User: How does a nanobody grip a site where aromatic and aliphatic side chains lie among charged ones, so that covering a greasy patch risks stranding a charge? The target is a DUF3841 domain-containing protein from Bacillota.

Target sequence: MKEKIRIWTRQDKNILDVLEKEQRYIVKREYIENKLENCAKYYFEVYSWYTMKASEIVPIPNDVKYPIWVSITPDFMLQRTPGTVILELLVDKDLVIVTDTEKWGRVVNLWYVPLSKEDEEEYDKKLNNYGISNCSNAYISGFYPHLKSEIIKSWSRLFDNSYSLSNLKQGTIWEVKKEWVQKVIR

Starting nanobody: DVQLVESGGGLVQAGGSLRVSCAASGRTSIINIMGWFRQAPGKEREFVAAISWAFGATYYADSVKGRFTISRDSAKNTVYLQMNSLKPEDTAVYYCAAGLFFSDDPPTGPEDFQYWGQGTQVTVSS

This is the structural model for those sequences.
């Protein structure tokens, strides 16, 4: 019997209708576009990278293009807001990709993911030599292709479990199946 | 770790405008989102507005949409809240907040933010 874990996700309440009708929920591009409006370009670029790399760890279903974020501990469960529900799920542990929250925070902000405190300090000095105070500008500007390449290369460290940058972890799954739902917190 | 310093609060007449600022210092590399909450006497702290750091996506409480504008200066690690058409109901202590977590949902609860400033008083007279 496969090892199972308990995870939590806050979703729009319409997920309940989707699960009842279709037995399954996935993220669709239009949900993201409606949420982000005109700020979506780099968000989709980061998530395209994430989905490509994460699919090498947990096979992605053919119709899925985006992950669903989940809490893997009760201490970091998102609070319900108007129009949302929290689903408590019981899923096979092998379906959940766990990442360090600081590493993810750097990736989603288009920042370098360091190997160590010393490595971070050395990279900050490199940016300062170019007059760059925020690593995102090295990525976005178009004038620093070698810095951008180093930044993107560093993102694979998101999946390197040999070390952590923080004590906090989070997870992703590709889909929610109705049969995984143990509790609905309204 | 991360330090947040608000400035720009004060007394203003109803219908007026005020801009508050929040400068982040210390370990700012871990900040994914910055925002503003407010707390009026006898009320719970409530969300006002937030901006994501890399993408500049903005989020507003319904009570301030169309009147308040959040913006950032990433070179200075500073966010601004421009408050126009102020009402007596906007009177509160305004707190700057910074968050580490990223979620697909808008971050609107205090628990979504790990670092807080000391607050700046905004008073709107009738």

Advisor: Its loops need to match both shape and polarity. All structures and binding changes here are computed predictions, not experimental observations. Numbering runs sequentially along each chain, without an antibody scheme, and mutations are always in the binder.

User: What does p.Phe102Leu do? This CDR3 ring packs against the target's Tyr43, Tyr47 and Val108.

Advisor: Predicted binding is weaker, so the start remains the running best. No reliable pose emerges, but leucine may fill this aromatic surroundings less well than phenylalanine.

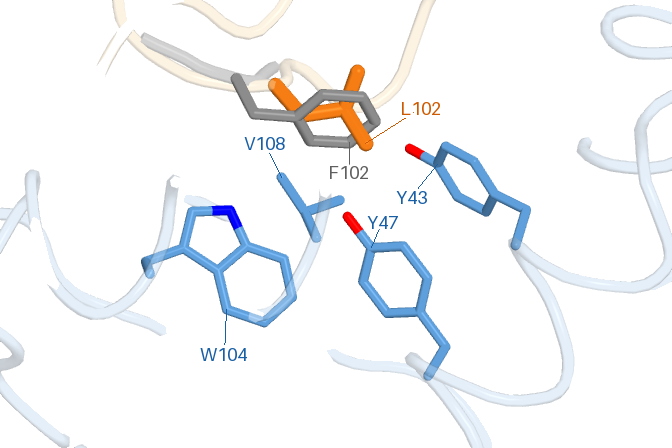
p.Phe102Leu near target Tyr43, Tyr47 and Val108, with the old side chain gray, the new one orange and target residues blue. The close-ups each come from a single predicted structure, whose polar contacts are dashed; a bond that most other predictions lack is treated as absent in the text.

User: And p.Ser29Asn/p.Ile31Ser/p.Leu100Phe? In CDR1, Ser29 hydrogen-bonds to target Arg106 and rests on Trp111, while Ile31 grazes target Asn109. In CDR3, Leu100 brushes target Thr101 and Leu168.

Advisor: The variant is dropped, with weaker predicted binding. Its placement is too uncertain to reveal which mutation is responsible.

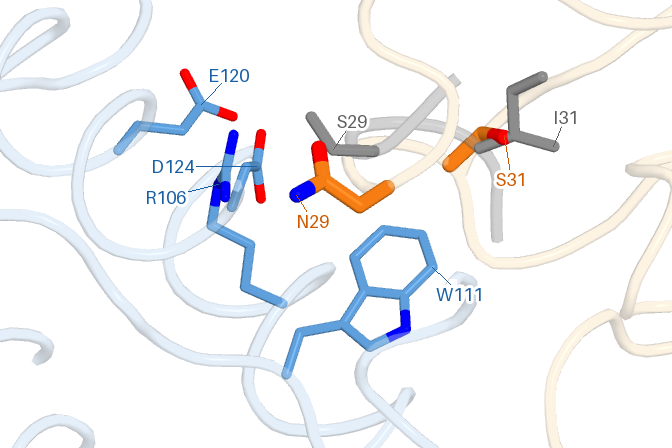
p.Ser29Asn/p.Ile31Ser with target Arg106 and Trp111.

User: What about p.Phe55Tyr/p.Phe101Ser? Phe55 in CDR2 lies against target Tyr42, Tyr43 and Val108, and Phe101 in CDR3 against target Thr101 and Leu168.

Advisor: Binding is predicted to be weaker, and the start stays. There is no dependable structure, though burying a hydroxyl or removing a ring could each be costly.

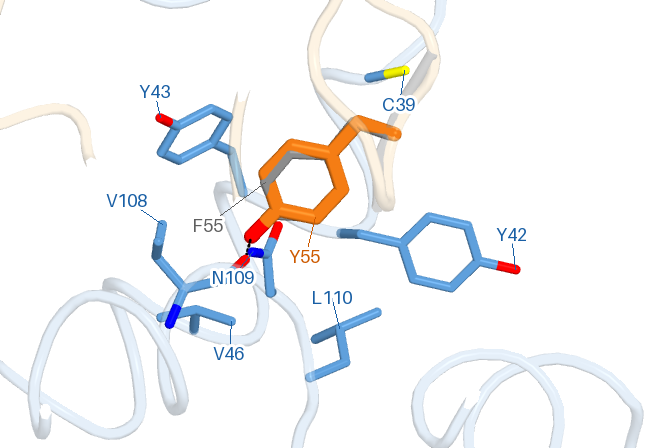
p.Phe55Tyr among target Tyr42, Tyr43, Val46 and Val108.

User: Suppose p.Ser29Ala comes alone, removing the hydroxyl from the serine that meets target Arg106 and Trp111?

Advisor: Predicted binding is stronger, making this the running best. The pose shifts: Ala29 packs against target Glu102, Arg106 and Trp111, and the binder's Ala54 gains contact with target Val108. A snug methyl group is apparently worth more here than the hydrogen bond.

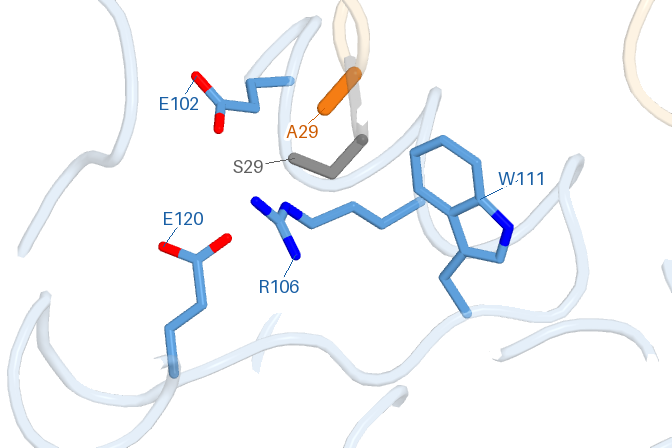
p.Ser29Ala beside target Glu102, Arg106 and Trp111.

User: How does p.Trp53Leu/p.Phe101Tyr/p.Phe102Val fare? Trp53 in CDR2 skims target Asn109. Phe101 now packs on target Phe76 and Gln170, and Phe102 on target Trp69, with a backbone hydrogen bond to Gln170.

Advisor: Much weaker binding is predicted, so none is kept. No trustworthy pose results. Shrinking two aromatics and making another more polar might undermine the packing, but the effects cannot be separated.

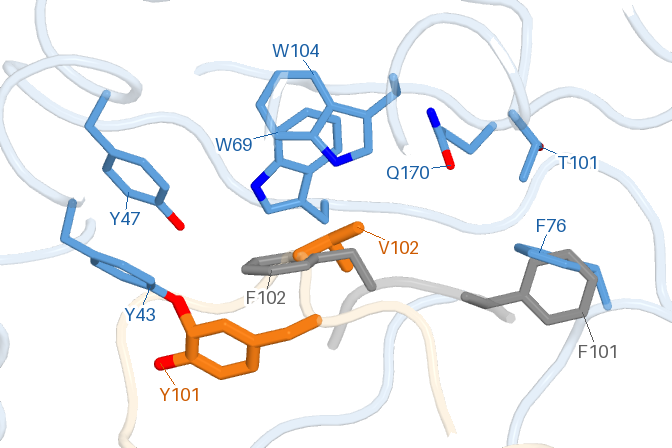
p.Phe101Tyr/p.Phe102Val near target Trp69, Phe76 and Gln170.

User: What of p.Pro107Phe/p.Gln114Asn? Pro107 in CDR3 only grazes target Arg10, and Gln114 has no lasting partner.

Advisor: Predicted binding is about the same, and the running best stands. Phe107 also just grazes that arginine, and Asn114 finds no steady contact, suggesting both are peripheral. The binder's Asp105 loses a salt bridge to target Lys35 without evident net cost.

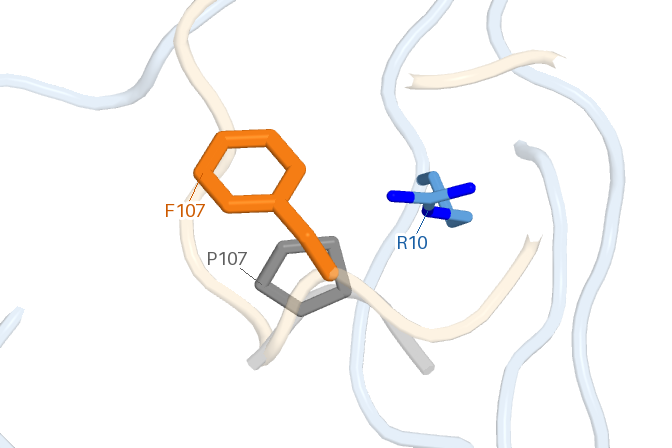
p.Pro107Phe beside target Arg10.

User: And p.Ala57Phe/p.Phe102Pro/p.Glu111Gly? Ala57 in CDR2 brushes target Leu36 and Cys39, Phe102 meets target Trp69 and Gln170, and Glu111 in CDR3 leans on target Gln79.

Advisor: Predicted binding becomes much stronger, and all three enter the running best. Phe57 reaches target Ile32 and Tyr43, Pro102 packs against target Trp69, Trp104 and Gln170, and Gly111 hardly touches Gln79. The binder's Asp104 and Asp105 trade bonds to target Lys35 for salt bridges to target Arg29 and Arg10, respectively. Added hydrophobic burial and a proline-stiffened loop are plausible causes, though no mutation can be credited alone.

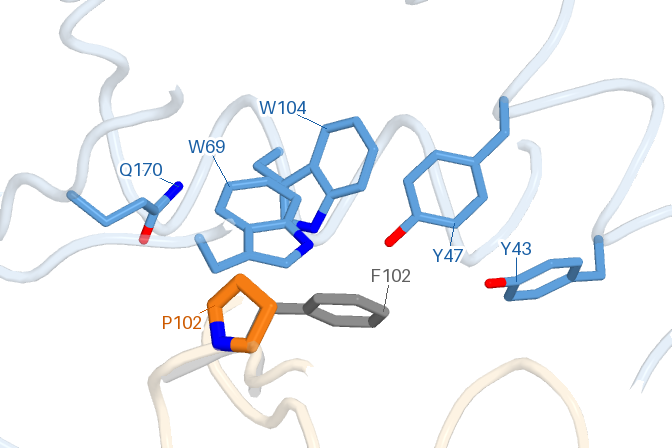
p.Phe102Pro with target Trp69, Trp104 and Gln170.

User: What happens with p.Asp105Gly, at the aspartate paired with target Arg10?

Advisor: It gives weaker predicted binding and is set aside. Gly105 scarcely reaches the arginine, and the binder's Asp104 loses its bridge to target Arg29. The binder's Ser103 gains a hydrogen bond to Arg10, but this seemingly cannot make up for the missing side chain and a looser loop.

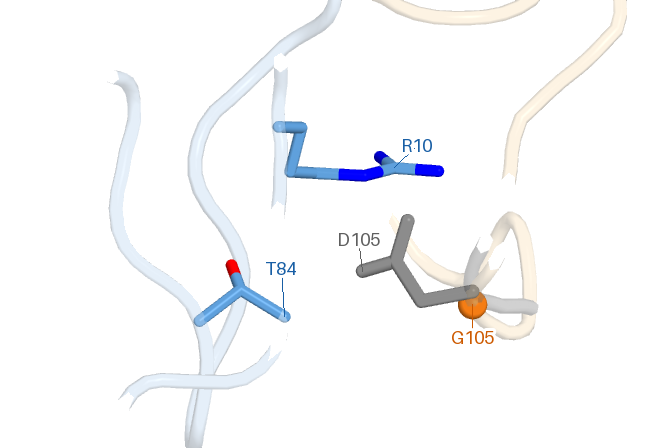
p.Asp105Gly near target Arg10 and Thr84.

User: How about p.Ile30Arg/p.Asp105His? Ile30 in CDR1 packs on target Glu102, and Asp105 has that bridge to Arg10.

Advisor: The prediction is for much weaker binding, so the running best holds. The nanobody adopts a different pose. Arg30 forms salt bridges with target Glu120 and Asp124 and packs on Trp111 and Cys135, but sits near the like charge of target Arg106. His105 only skims target Lys35. The new charge pairs probably fail to repay the disrupted fit.

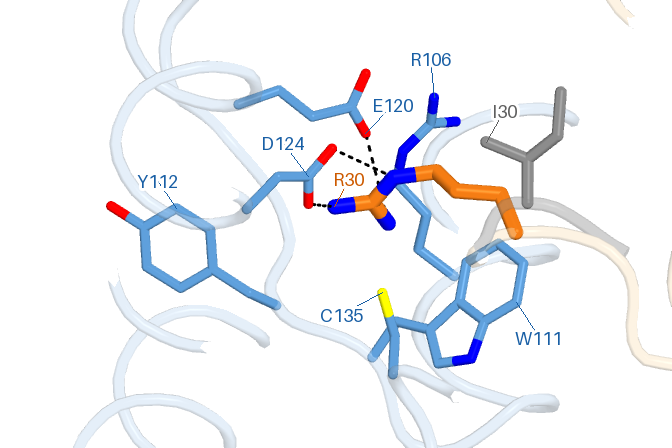
p.Ile30Arg near target Arg106, Glu120 and Asp124, with the old binder laid onto the new pose.

User: And p.Phe57Met/p.Ser103Leu/p.Pro106Asn? Phe57 lies on target Ile32 and Tyr43. In CDR3, Ser103 lightly touches target Arg10, Trp69 and Leu78, and Pro106 grazes Arg10.

Advisor: Predicted binding comes out weaker, and these are discarded. Met57 packs on target Leu36 instead, Leu103 rests on target Leu78, and Asn106 stays marginal. The binder's Asp104 swaps its bridge to target Arg29 for a backbone bond to Lys35. Losing the ring against Tyr43 may contribute, but that is not isolated.

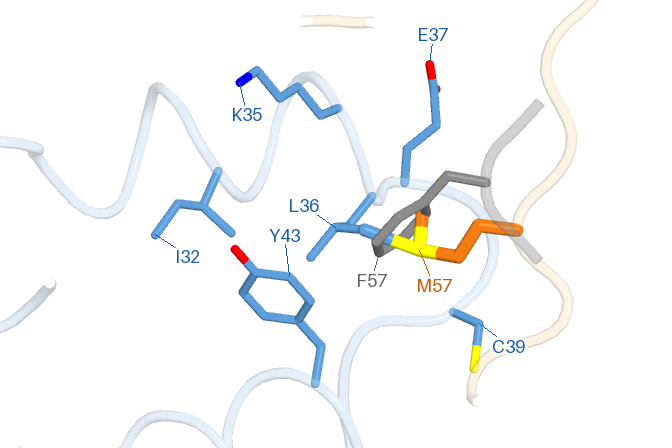
p.Phe57Met near target Ile32, Leu36 and Tyr43.

User: What does p.Ala29Pro/p.Pro102Phe do? Ala29 packs against target Glu102 and Trp111, and Pro102 against target Trp69, Trp104 and Gln170.

Advisor: The pair makes predicted binding weaker and is not retained. Phe102 packs on target Trp69, Trp104 and Val108 and bonds through its backbone to Gln170. Pro29 barely meets target Glu102, and the binder's Arg27 loses its salt bridge to that glutamate, although the binder's Ile30 gains contacts. The cost could lie in a rearranged CDR1 as easily as in CDR3.

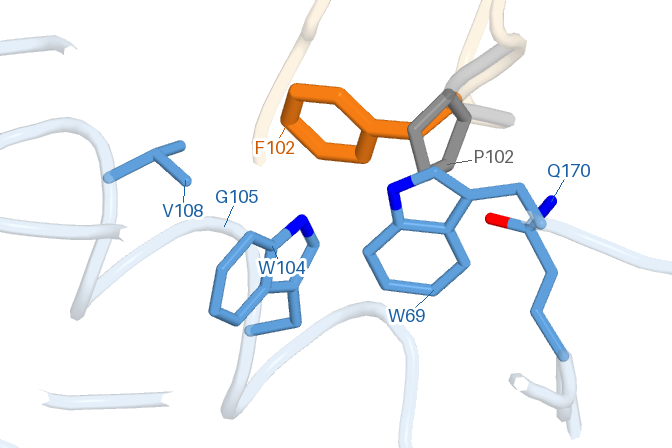
p.Pro102Phe among target Trp69, Trp104, Val108 and Gln170.

User: What about p.Gln114His, where the CDR3 glutamine has no steady target contact?

Advisor: Predicted binding is essentially unchanged, as is the running best. His114 likewise finds no lasting partner, which probably explains the indifference. The binder's Phe57 adds contact with target Ala40, to no clear benefit.

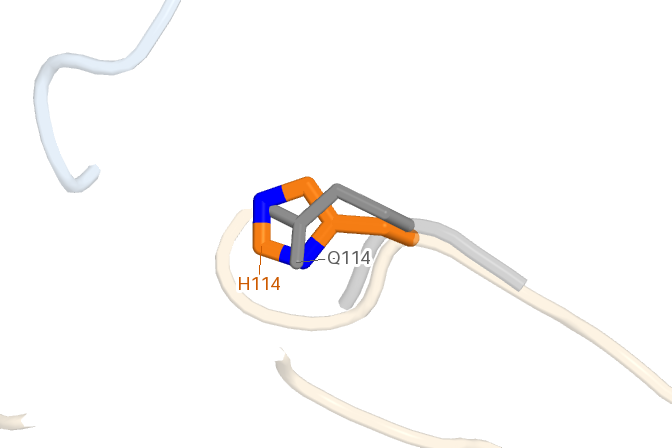
p.Gln114His, with no target residue close enough to be drawn.

User: And p.Ala54Leu/p.Pro102Tyr? Ala54 in CDR2 sits against target Val108 and Asn109, and Pro102 against target Trp69, Trp104 and Gln170.

Advisor: Binding is predicted to be much weaker, so both stay out. Tyr102 packs widely, on target Tyr43, Tyr47, Trp69 and Trp104, while Leu54 moves to target Leu110 and the binder's Asp104 loses target Arg29. The contacts alone do not explain so large a drop, though extra bulk may strain the fit.

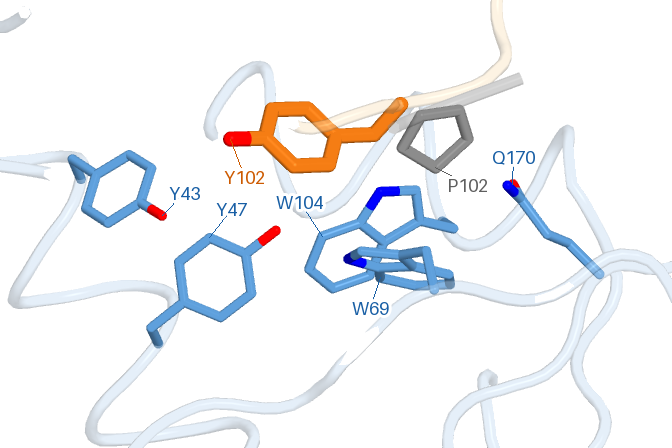
p.Pro102Tyr among target Tyr43, Tyr47, Trp69 and Trp104.

User: How does p.Leu100His/p.Asp105Thr turn out? Leu100 brushes target Thr101 and Leu168, and Asp105 is salt-bridged to target Arg10.

Advisor: Stronger predicted binding makes this the running best. His100 packs on target Leu168. Thr105 hydrogen-bonds to target Arg10 and packs against Gln11 and Thr84, and the binder's Ser103 also bonds to Arg10, although Asp104 loses its bridge to target Arg29. Threonine may suit because it offers both a hydroxyl and a methyl group, which glycine lacks, but His100 could share the credit.

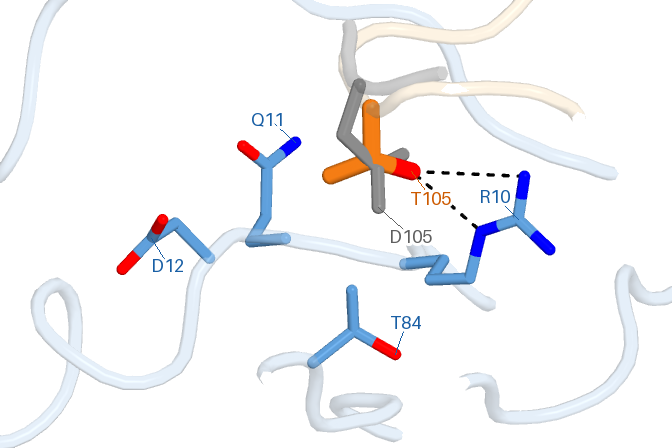
p.Asp105Thr with target Arg10, Gln11 and Thr84.

User: What of p.Asn32Phe/p.Phe101Arg/p.Pro107Leu? Asn32 in CDR1 has no steady contact at this stage, Phe101 packs on target Phe76 and Leu168, and Pro107 grazes target Arg10.

Advisor: Predicted binding is far weaker, leaving the running best in place. The pose shifts. Phe32 packs on target Tyr43 and Val108, while the binder's Ala54 and Phe55 both lose Val108, and Phe55 also loses target Tyr47. Arg101 hydrogen-bonds to target Ser71 and the Val70 backbone, and Leu107 meets target Lys35. Phe32 may crowd out CDR2, and arginine probably replaces a hydrophobic anchor poorly.

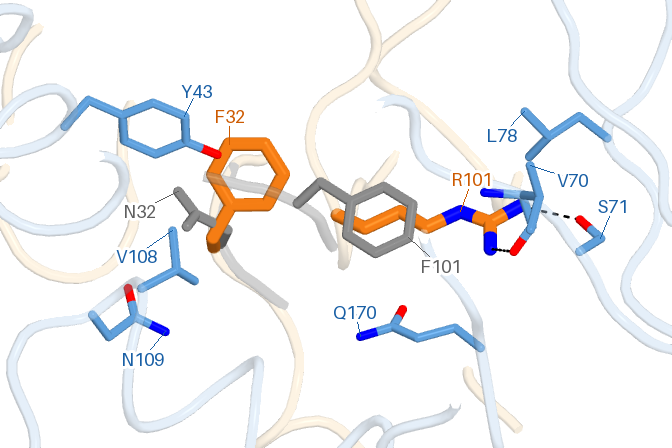
p.Asn32Phe/p.Phe101Arg near target Tyr43, Val70, Ser71 and Val108, with the old binder laid onto the new pose.

User: Which design is best overall?

Advisor: The one carrying p.Ser29Ala/p.Ala57Phe/p.Leu100His/p.Phe102Pro/p.Asp105Thr/p.Glu111Gly. Its predicted binding is much stronger than the start's, and its interface is confidently modelled.

Final sequence: DVQLVESGGGLVQAGGSLRVSCAASGRTAIINIMGWFRQAPGKEREFVAAISWAFGFTYYADSVKGRFTISRDSAKNTVYLQMNSLKPEDTAVYYCAAGHFPSDTPPTGPGDFQYWGQGTQVTVSS

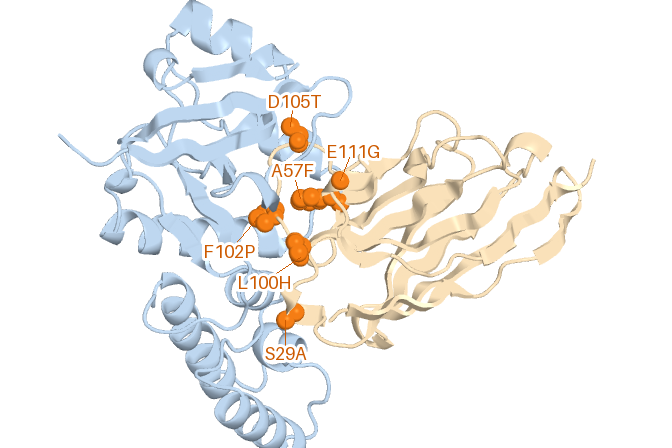
The whole final complex, with the target pale blue, the binder pale orange and side chains that differ from the start as orange spheres.

User: So what does this target want from a binder?

Advisor: The predictions favor hydrophobic anchors with a polar rim. In CDR2, that means Phe55 and Phe57 on the helical patch around target Tyr43, with small Ala54 against target Val108 and Asn109. In CDR1, it means compact Ala29 against target Trp111, with Arg27 and Ile30 meeting target Glu102.

In CDR3, they favor Phe101 against target Phe76 and Leu168, His100 alongside, and Pro102 on target Trp69. The binder's Ser103, Thr105 and Asp112 supply polar partners for target Arg10, while Asp104 bonds to target Gln11. Binder position 114 appears to matter little.

The predictions disfavor leucine at binder position 102 and glycine at 105. Less certainly, since these came in combinations, they argue against polar replacements for Phe55 or Phe101, arginine at 30, and extra bulk at 29, 32 or 54. New contacts tend not to pay when they displace established ones.